# Side-chain replacements in a minibinder for a bacterial N-acetyltransferase domain

The target is a bacterial N-acetyltransferase domain-containing protein.

Target sequence: MFKVRQATEKDVVQIRDVATKAWFNTYLNIYAATTVNHLLEASYNEHHLKKRLQEQLFLVVEEGNDIVGFANFIYGEELYLSAHYVKPESQHTGYGTALLNEGLSRFEDKFEGVYLEVDNKNEEAVAYYKEQGFTILRSYEPEMYGEKLDLALMYKAF

Starting binder sequence: MFNFYYIYKQFEKKVDMDEFKEDAEDYFEEYGLDSDDGKDALKAAKLLLKKYKKYKKAIKKVYKDYYGDYIDQELFEILGGIVILLL

Backbone model:
């Protein structure tokens, strides 16, 4: 049995653990380990994460006392799903969808839709978001370390 | 993981976009760059930041707001060639 709730500062250590595990499982086949590690530290260091928790919506999904996934929504003029991760061993059990649905239900009457950005090489994620009603608005290939990235901006209208 | 689009939209709020595009077009013409090419977009972004303190200040601000004090590989390869020179 699991539940979705808004994160608090007490969840920072477990959120970082989920992010670390999910990123290594997903991104080390796409990006250099040093890139992944630098971005993890930039995005989820304790000080910065506590600030983000105060300014943005973080949702966690718990199984017992364990946080097994989280999602981060940034809202202002537009709505962004900026992070959406589940521990590798807990994937494909509906936790990701529960996080998504809870977040969208909070915003669907306040925004026209939601944006996210995903690497096109993460084919499973692209397929998942298409199944959830997102479409690719455009793709772009920024340069990083002499190689082309292949990113998709996806959008779901409410 | 990257959220280039989100960060770019914050940059868009801090600069005059018509002026930025005009400044960028000068570099496309002068250096023969393709604004849709990622490598050329990065080169143009680097040149713009060297010449115009306002763009450099803006991109550093939005990058720092998102990533804190972490500065990684030339402002994250100048935020994806300022997201392929403004989408």
């Amino acid at each position: 049995m699991f539940k979705v709730r808004q994160a608090t500062e007490k969840d920072v250590v477990q959120i970082r653990d989920v992010a670390t595990k999910a990123w290594f499982n997903t991104y080390l086949n796409i990006y250099a380990a040093t890139t992944v590690n630098h971005l993890l530290e930039a995005s989820y260091n304790e000080h910065h994460l506590k600030k983000r928790l105060q300014e943005q919506l973080f949702l966690v999904v718990e199984e017992g006392n364990d946080i097994v996934g989280f999602a981060n929504f940034i809202y202002g003029e537009e709505l962004y799903l900026s992070a959406h991760y589940v521990k590798p061993e807990s994937q494909h059990t509906g936790y990701g969808t529960a996080l998504l649905n809870e977040g969208l239900s909070r915003f669907e009457d306040k925004f026209e839709g939601v944006y996210l950005e995903v690497d096109n090489k993460n084919e499973e994620a692209v397929a998942y978001y298409k199944e959830q009603g997102f479409t690719i608005l455009r793709s772009y290939e920024p340069e990083m370390y002499g190689e082309k990235l292949d990113l998709a901006l996806m959008y779901k209208a409410f | 993981m990257f959220n280039f689009y989100y960060i770019y939209k914050q940059f868009e709020k801090k600069v005059d976009m018509d002026e930025f595009k005009e400044d960028a077009e000068d570099y496309f013409e002068e250096y023969g760059l393709d604004s849709d090419d990622g490598k050329d977009a990065l080169k143009a972004a680097k040149l713009l930041l060297k010449k115009y303190k306002k763009y450099k200040k803006a991109i550093k601000k939005v990058y720092k707001d998102y990533y804190g004090d972490y500065i990684d590989q030339e402002l994250f390869e100048i935020l994806g060639g300022i997201v392929i020179l403004l989408l």

The binder's N-terminal residues lie between target W23, Y27, Y31 and L39 and the strands carrying Y80, S82 and E117. Later binder segments meet the target's R138–Y145 stretch and the helical surface around A42 and H48. Every structure and outcome here comes from prediction, with no binding measured. Each variant is built on and compared with the baseline, the best design so far.

## The rim at target H38 and Y145

The first variant combines D37N and Q73K. Binder D37, in a loop, has no stable target contact, while Q73, in helix 5, rests against target Y145. The modelled interface improves, and both replacements enter the baseline. N37 stays clear of the target, but K73 reaches target H38 as well as Y145. Its longer chain may help span the two rings, though its effect is not isolated.

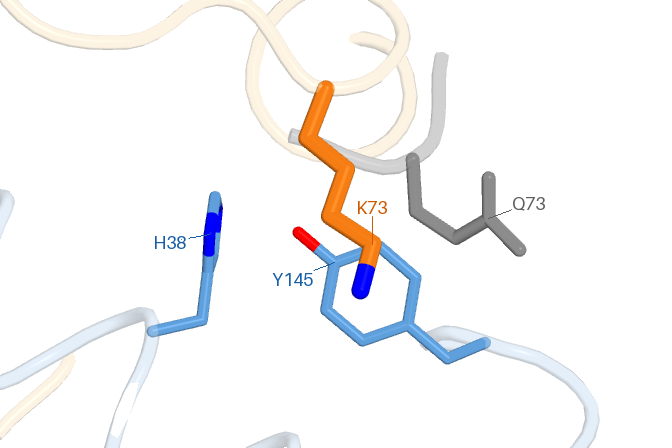
Binder Q73K with target H38 and Y145, showing the old side chain in gray, the new one in orange and target residues in blue. In every panel, a dashed line is a polar contact in that particular model; some don't hold up in repeat predictions, and the text doesn't count them.

## The N-terminal pocket

M1W and Y5F come next. Binder M1 sits among target W23, Y27, Y31, V36 and L39; Y5, in helix 1, lies against target Y80, Y115 and L153. The modelled interface deteriorates. F5 keeps the tyrosine's contacts, whereas W1 lies against a different surface, including target L81, H84 and Y129. The rigid indole may fit poorly there, but the lost hydroxyl at position 5 could also matter.

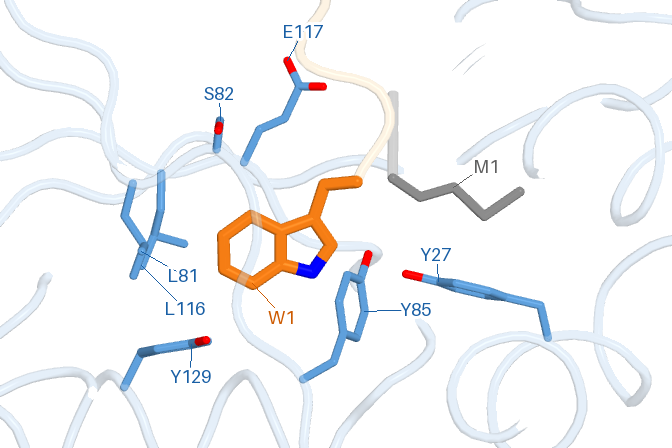
Binder M1W with target Y27, L81, S82, Y85, E117 and Y129.

Another variant joins N3H, Y5F and K73P. Binder N3 hydrogen-bonds to the backbone of target S82, Y5 covers the target's Y80 patch, and K73 spans target H38 and Y145. Together they make the modelled interface deteriorate. H3 makes only glancing contacts and P73 loses H38, while F5 stays seated. Histidine may be too bulky for the asparagine's place, and proline may disturb helix 5.

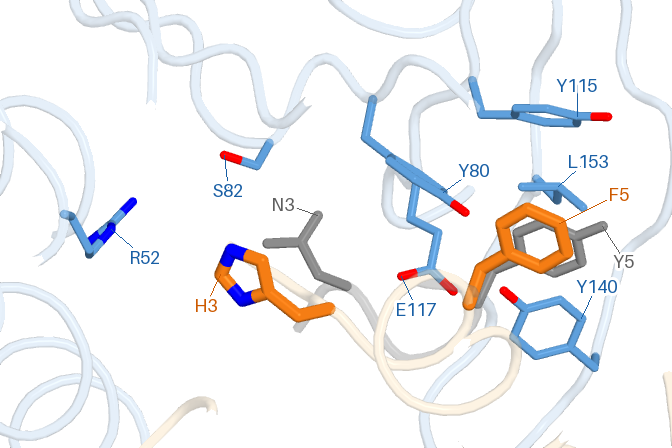
Binder Y5F and N3H with target R52, Y80, S82, Y115 and E117.

M1Y replaces the methionine beside target W23 and Y27, and I71H replaces a loop residue touching target H38 and A42. The modelled interface is essentially unchanged, so the baseline stays. Y1 only brushes the pocket, and H71 has no lasting contact. New hydrogen bonds elsewhere, including binder E74 to target Y145, may compensate.

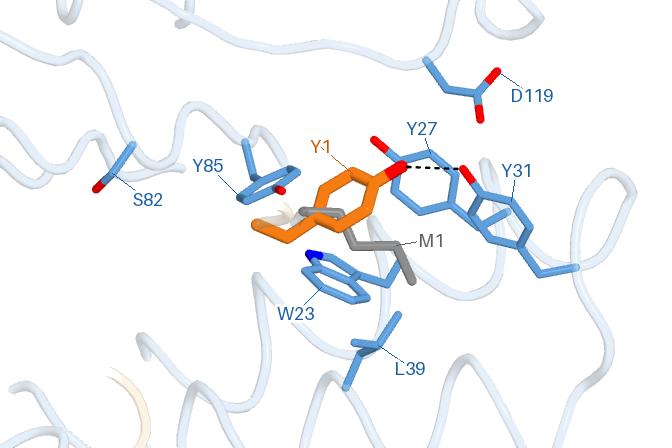
Binder M1Y with target W23, Y27, S82 and Y85.

F2M and N3G alter neighbouring loop residues. Binder F2 nestles against target Y31, L39, L149 and L151, and N3 bonds to target S82. Here the modelled interface deteriorates. M2 still finds hydrophobic partners, but G3 keeps only a backbone bond to target E117, and binder M1 loses target Y27, Y31 and L39. Two more flexible residues may hold the N-terminus less firmly.

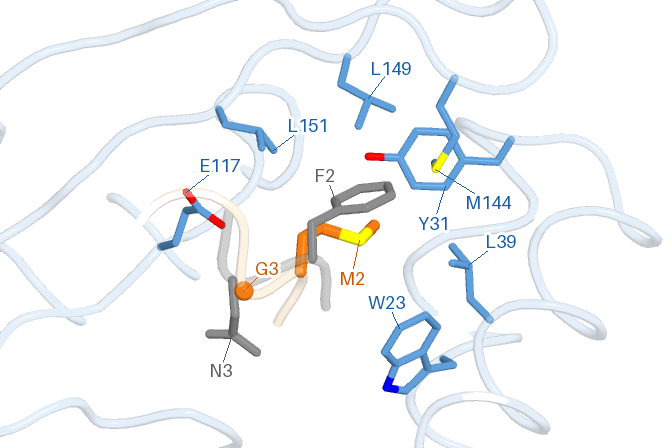
Binder F2M and N3G with target W23, Y31, L39, E117 and L151.

## The target's helical face and the adjoining pocket

N3V, K39R and Y70Q change three regions. Binder N3 bonds to target S82, K39 in helix 3 touches target E143, and the loop residue Y70 hydrogen-bonds to target E41 while covering A42 and N45. The modelled interface deteriorates. V3 cannot form the side-chain bond, R39 only grazes E143, and Q70 keeps just N45. Any of these losses could contribute.

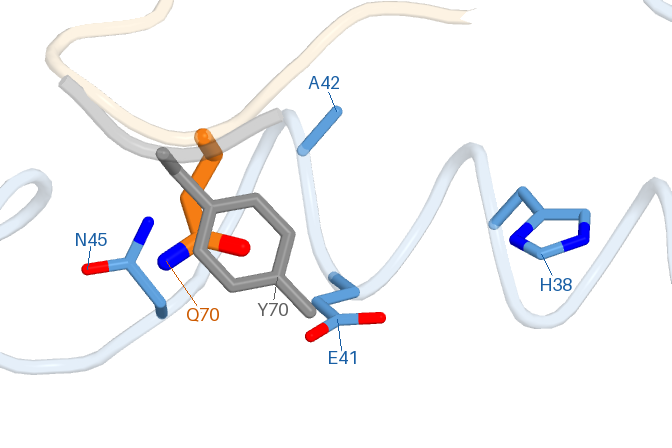
Binder Y70Q with target H38, E41, A42 and N45.

Y67L accompanies K73I. Binder Y67, in helix 4, leans on target A42, and K73 on target H38 and Y145. The modelled interface holds about level, and neither replacement is kept. L67 loses its contact and I73 merely skims Y145. The binder shifts, however, and new contacts such as binder Y70 with target H48 may offset the losses.

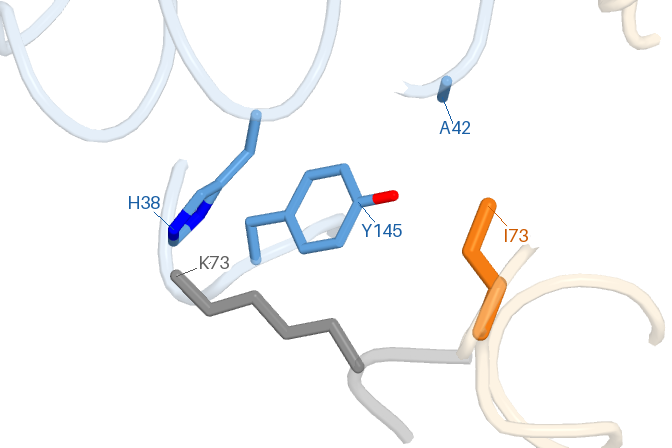
Binder K73I with target H38, A42 and Y145.

A44V and Y66E alter helices 3 and 4. Binder A44 has no regular target partner, and Y66 bonds to target H48 through its backbone. The modelled interface improves, making this the baseline. V44 remains off the interface, while E66 keeps the backbone bond and adds a hydrogen bond to target Q56. The binder also shifts, with M1 trading packing against target W23, Y27 and Y31 for L81, S82 and A83. A carboxylate plausibly suits this polar edge, although either replacement could drive the shift.

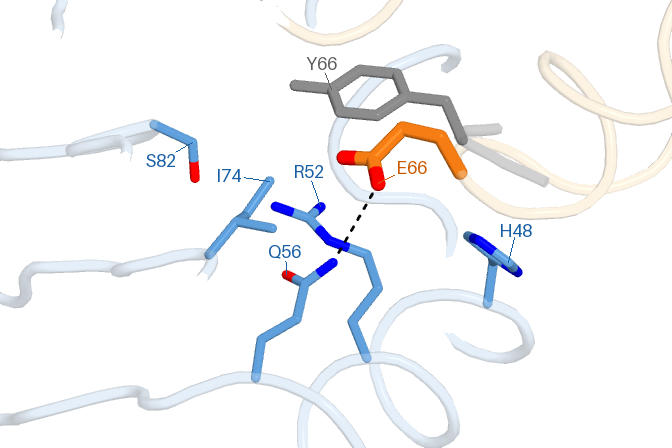
Binder Y66E with target H48, R52 and Q56.

The next variant carries F2R, L42K and G68S. Binder F2 occupies its hydrophobic patch and shares a backbone hydrogen bond with target E117. Binder L42, in helix 3, lightly touches target E143, and the loop residue G68 brushes target H48. The modelled interface deteriorates sharply. R2 loses the packing and the bond, binder M1 loses target L81, S82 and L116, and K42 and S68 remain marginal. A charge in the hydrophobic patch is a likely cause, though it is not tested alone.

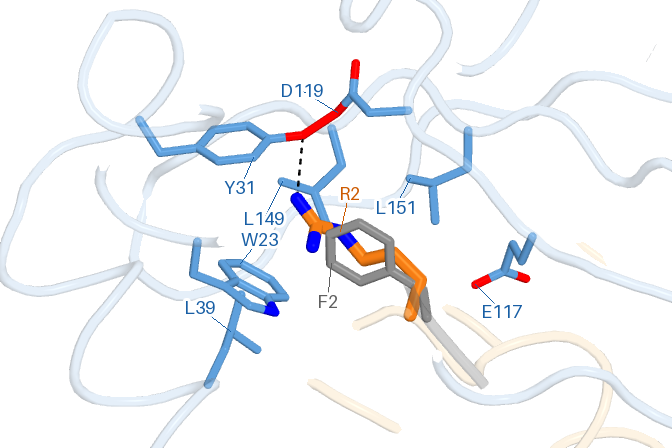
Binder F2R with target Y31, L39, E117, L149 and L151.

## The target loop around E143

D36K, N37D and L42I follow, with N37D restoring the starting residue. Binder loop residues D36 and N37 have no persistent contacts, and L42 just reaches target E143. The modelled interface improves greatly, and all three are carried forward. K36 and D37 stay off the target, while I42 settles against E143. Binder M1 gains packing with target Y85 and F2 with target W23, although binder F4 loses some of its own. A subtle repositioning may be responsible, but the contacts do not explain so large a gain.

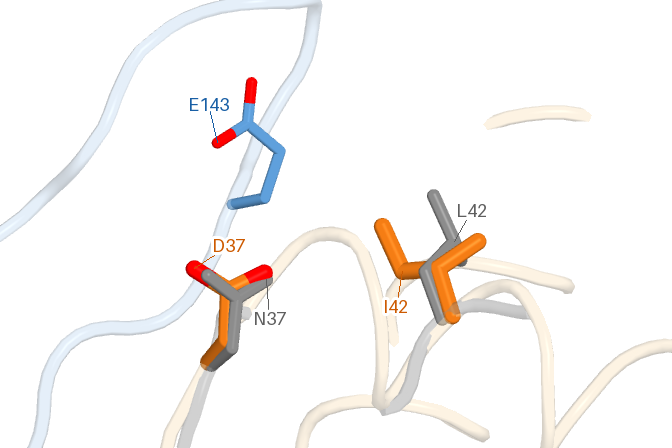
Binder L42I and N37D with target E143.

K9Y and K39R replace two binder lysines: K9, in helix 1, skims target Y80, and K39 lies along target E143. The modelled interface deteriorates markedly. Y9 adds no firm contact. R39 forms a salt bridge with E143, yet the binder shifts and its M1 leaves target L81 and S82. The disturbed pocket may outweigh the new charge pair.

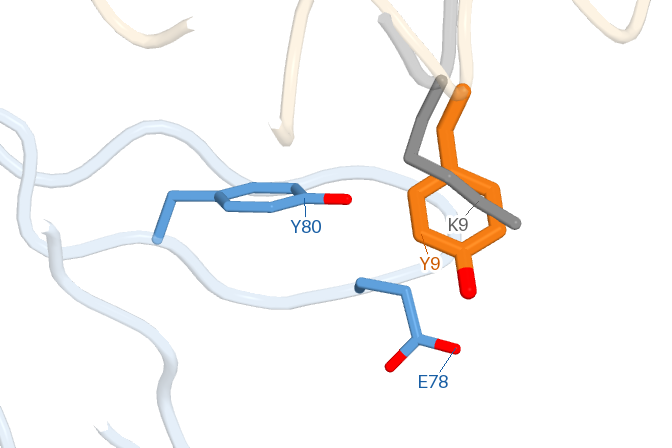
Binder K9Y with target E78 and Y80.

K39H and G68S revisit the binder lysine on target E143 and the glycine near target H48. Again the modelled interface deteriorates steeply. H39 scarcely reaches E143, S68 only brushes target H47 and H48, and the shifted binder loses packing on target Y85 and W23. Histidine may lack lysine's reach, or the loop may need glycine's backbone freedom.

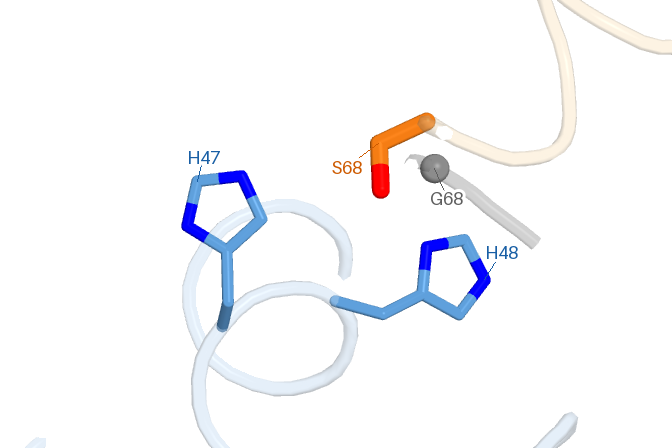
Binder G68S with target H47 and H48.

## Binder helix 5 along target R138–Y145

K9I is paired with I78K. Binder K9 lightly touches target Y80, while I78, in helix 5, rests on target M144 and Y145. The modelled interface deteriorates severely. I9 has no stable partner, K78 only grazes M144, and binder F2 loses target W23. Lysine may suit this methionine and tyrosine surface poorly, though losing K9 could also count.

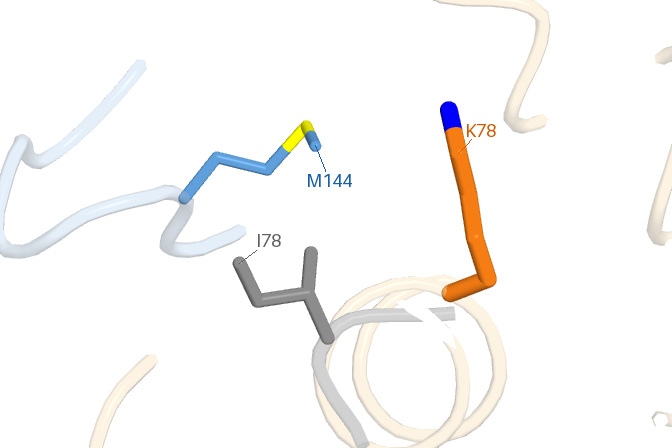
Binder I78K with target M144, the old binder overlaid on the new pose.

D65N and L85N introduce two amides. Binder D65, in helix 4, makes a backbone bond to target H48; L85 makes one to target R138 and lies against Y140 and P142. The modelled interface deteriorates. N65 loses its bond, and N85 gives up P142 while gaining a hydrogen bond to the backbone of target E141. That polar contact apparently does not repay the losses.

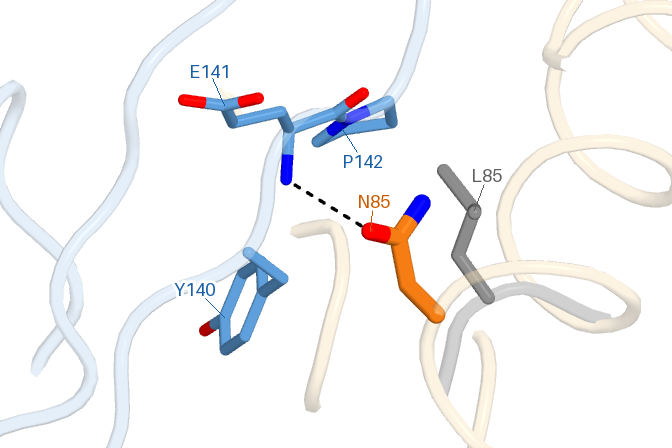
Binder L85N with target Y140, E141 and P142.

I42L, D65E and I78E change the binder residues that meet target E143, H48 and the M144–Y145 pair, respectively. The modelled interface shows little change, and the baseline stands. L42 and E65 preserve their predecessors' contacts, which suggests that isoleucine is not essential at position 42. E78 keeps M144 and hydrogen-bonds to the Y145 backbone, perhaps compensating in a way lysine does not.

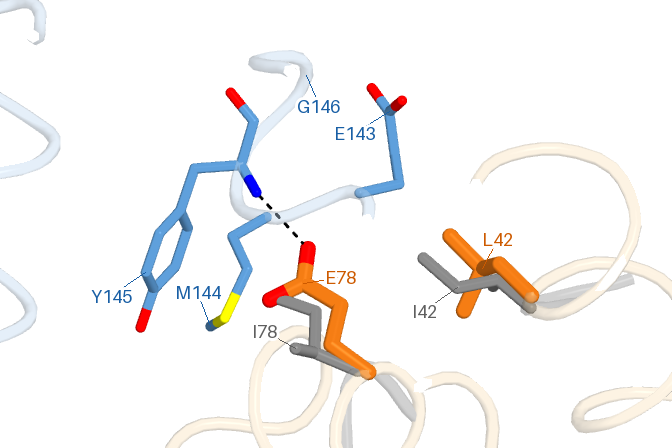
Binder I78E and I42L with target E143, M144, Y145 and G146.

## The whole interface

The best design in the series is the baseline established by D36K, N37D and L42I. It differs from the start by D36K, L42I, A44V, Y66E and Q73K, and its modelled interface is greatly improved and confidently predicted.

Final binder sequence: MFNFYYIYKQFEKKVDMDEFKEDAEDYFEEYGLDSKDGKDAIKVAKLLLKKYKKYKKAIKKVYKDEYGDYIDKELFEILGGIVILLL

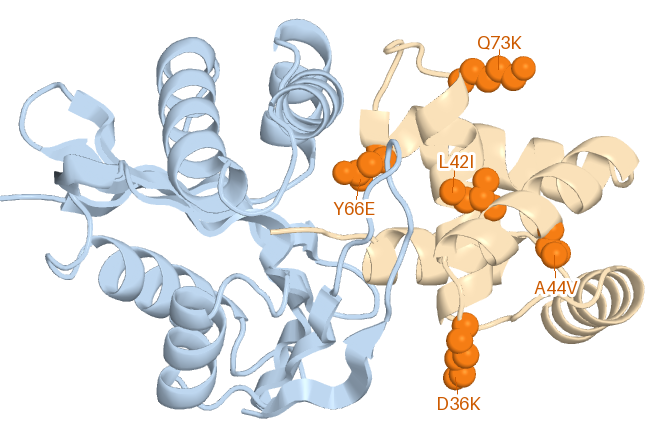
The final complex, with the target in pale blue, the binder in pale orange and side chains that differ from the start as orange spheres.

The predictions favor a hydrophobic N-terminal anchor. Binder M1 supplies a flexible chain against target L81–Y85, L116, V118 and Y129, and F2 an aromatic ring against target W23, Y31, L149 and L151. The backbones of binder F2, F4 and Y5 bond to target E117, while the rings of Y5 and Y6 cover target Y80.

Around this anchor, they favor lysine at binder position 39 and isoleucine or leucine at 42, both beside target E143. Acidic residues suit binder positions 65 and 66 near target H48, with tyrosines at 67 and 70 over target A42. Binder position 78 accepts isoleucine or glutamate against target M144, and leucine at 85 fits target Y140 and P142.

The predictions argue against tryptophan at binder position 1, arginine at 2, arginine or histidine at 39, lysine at 78, and replacing N3, Y5, K9 or G68. Each of these is tested alongside other replacements, so the cautions apply most firmly to those combinations.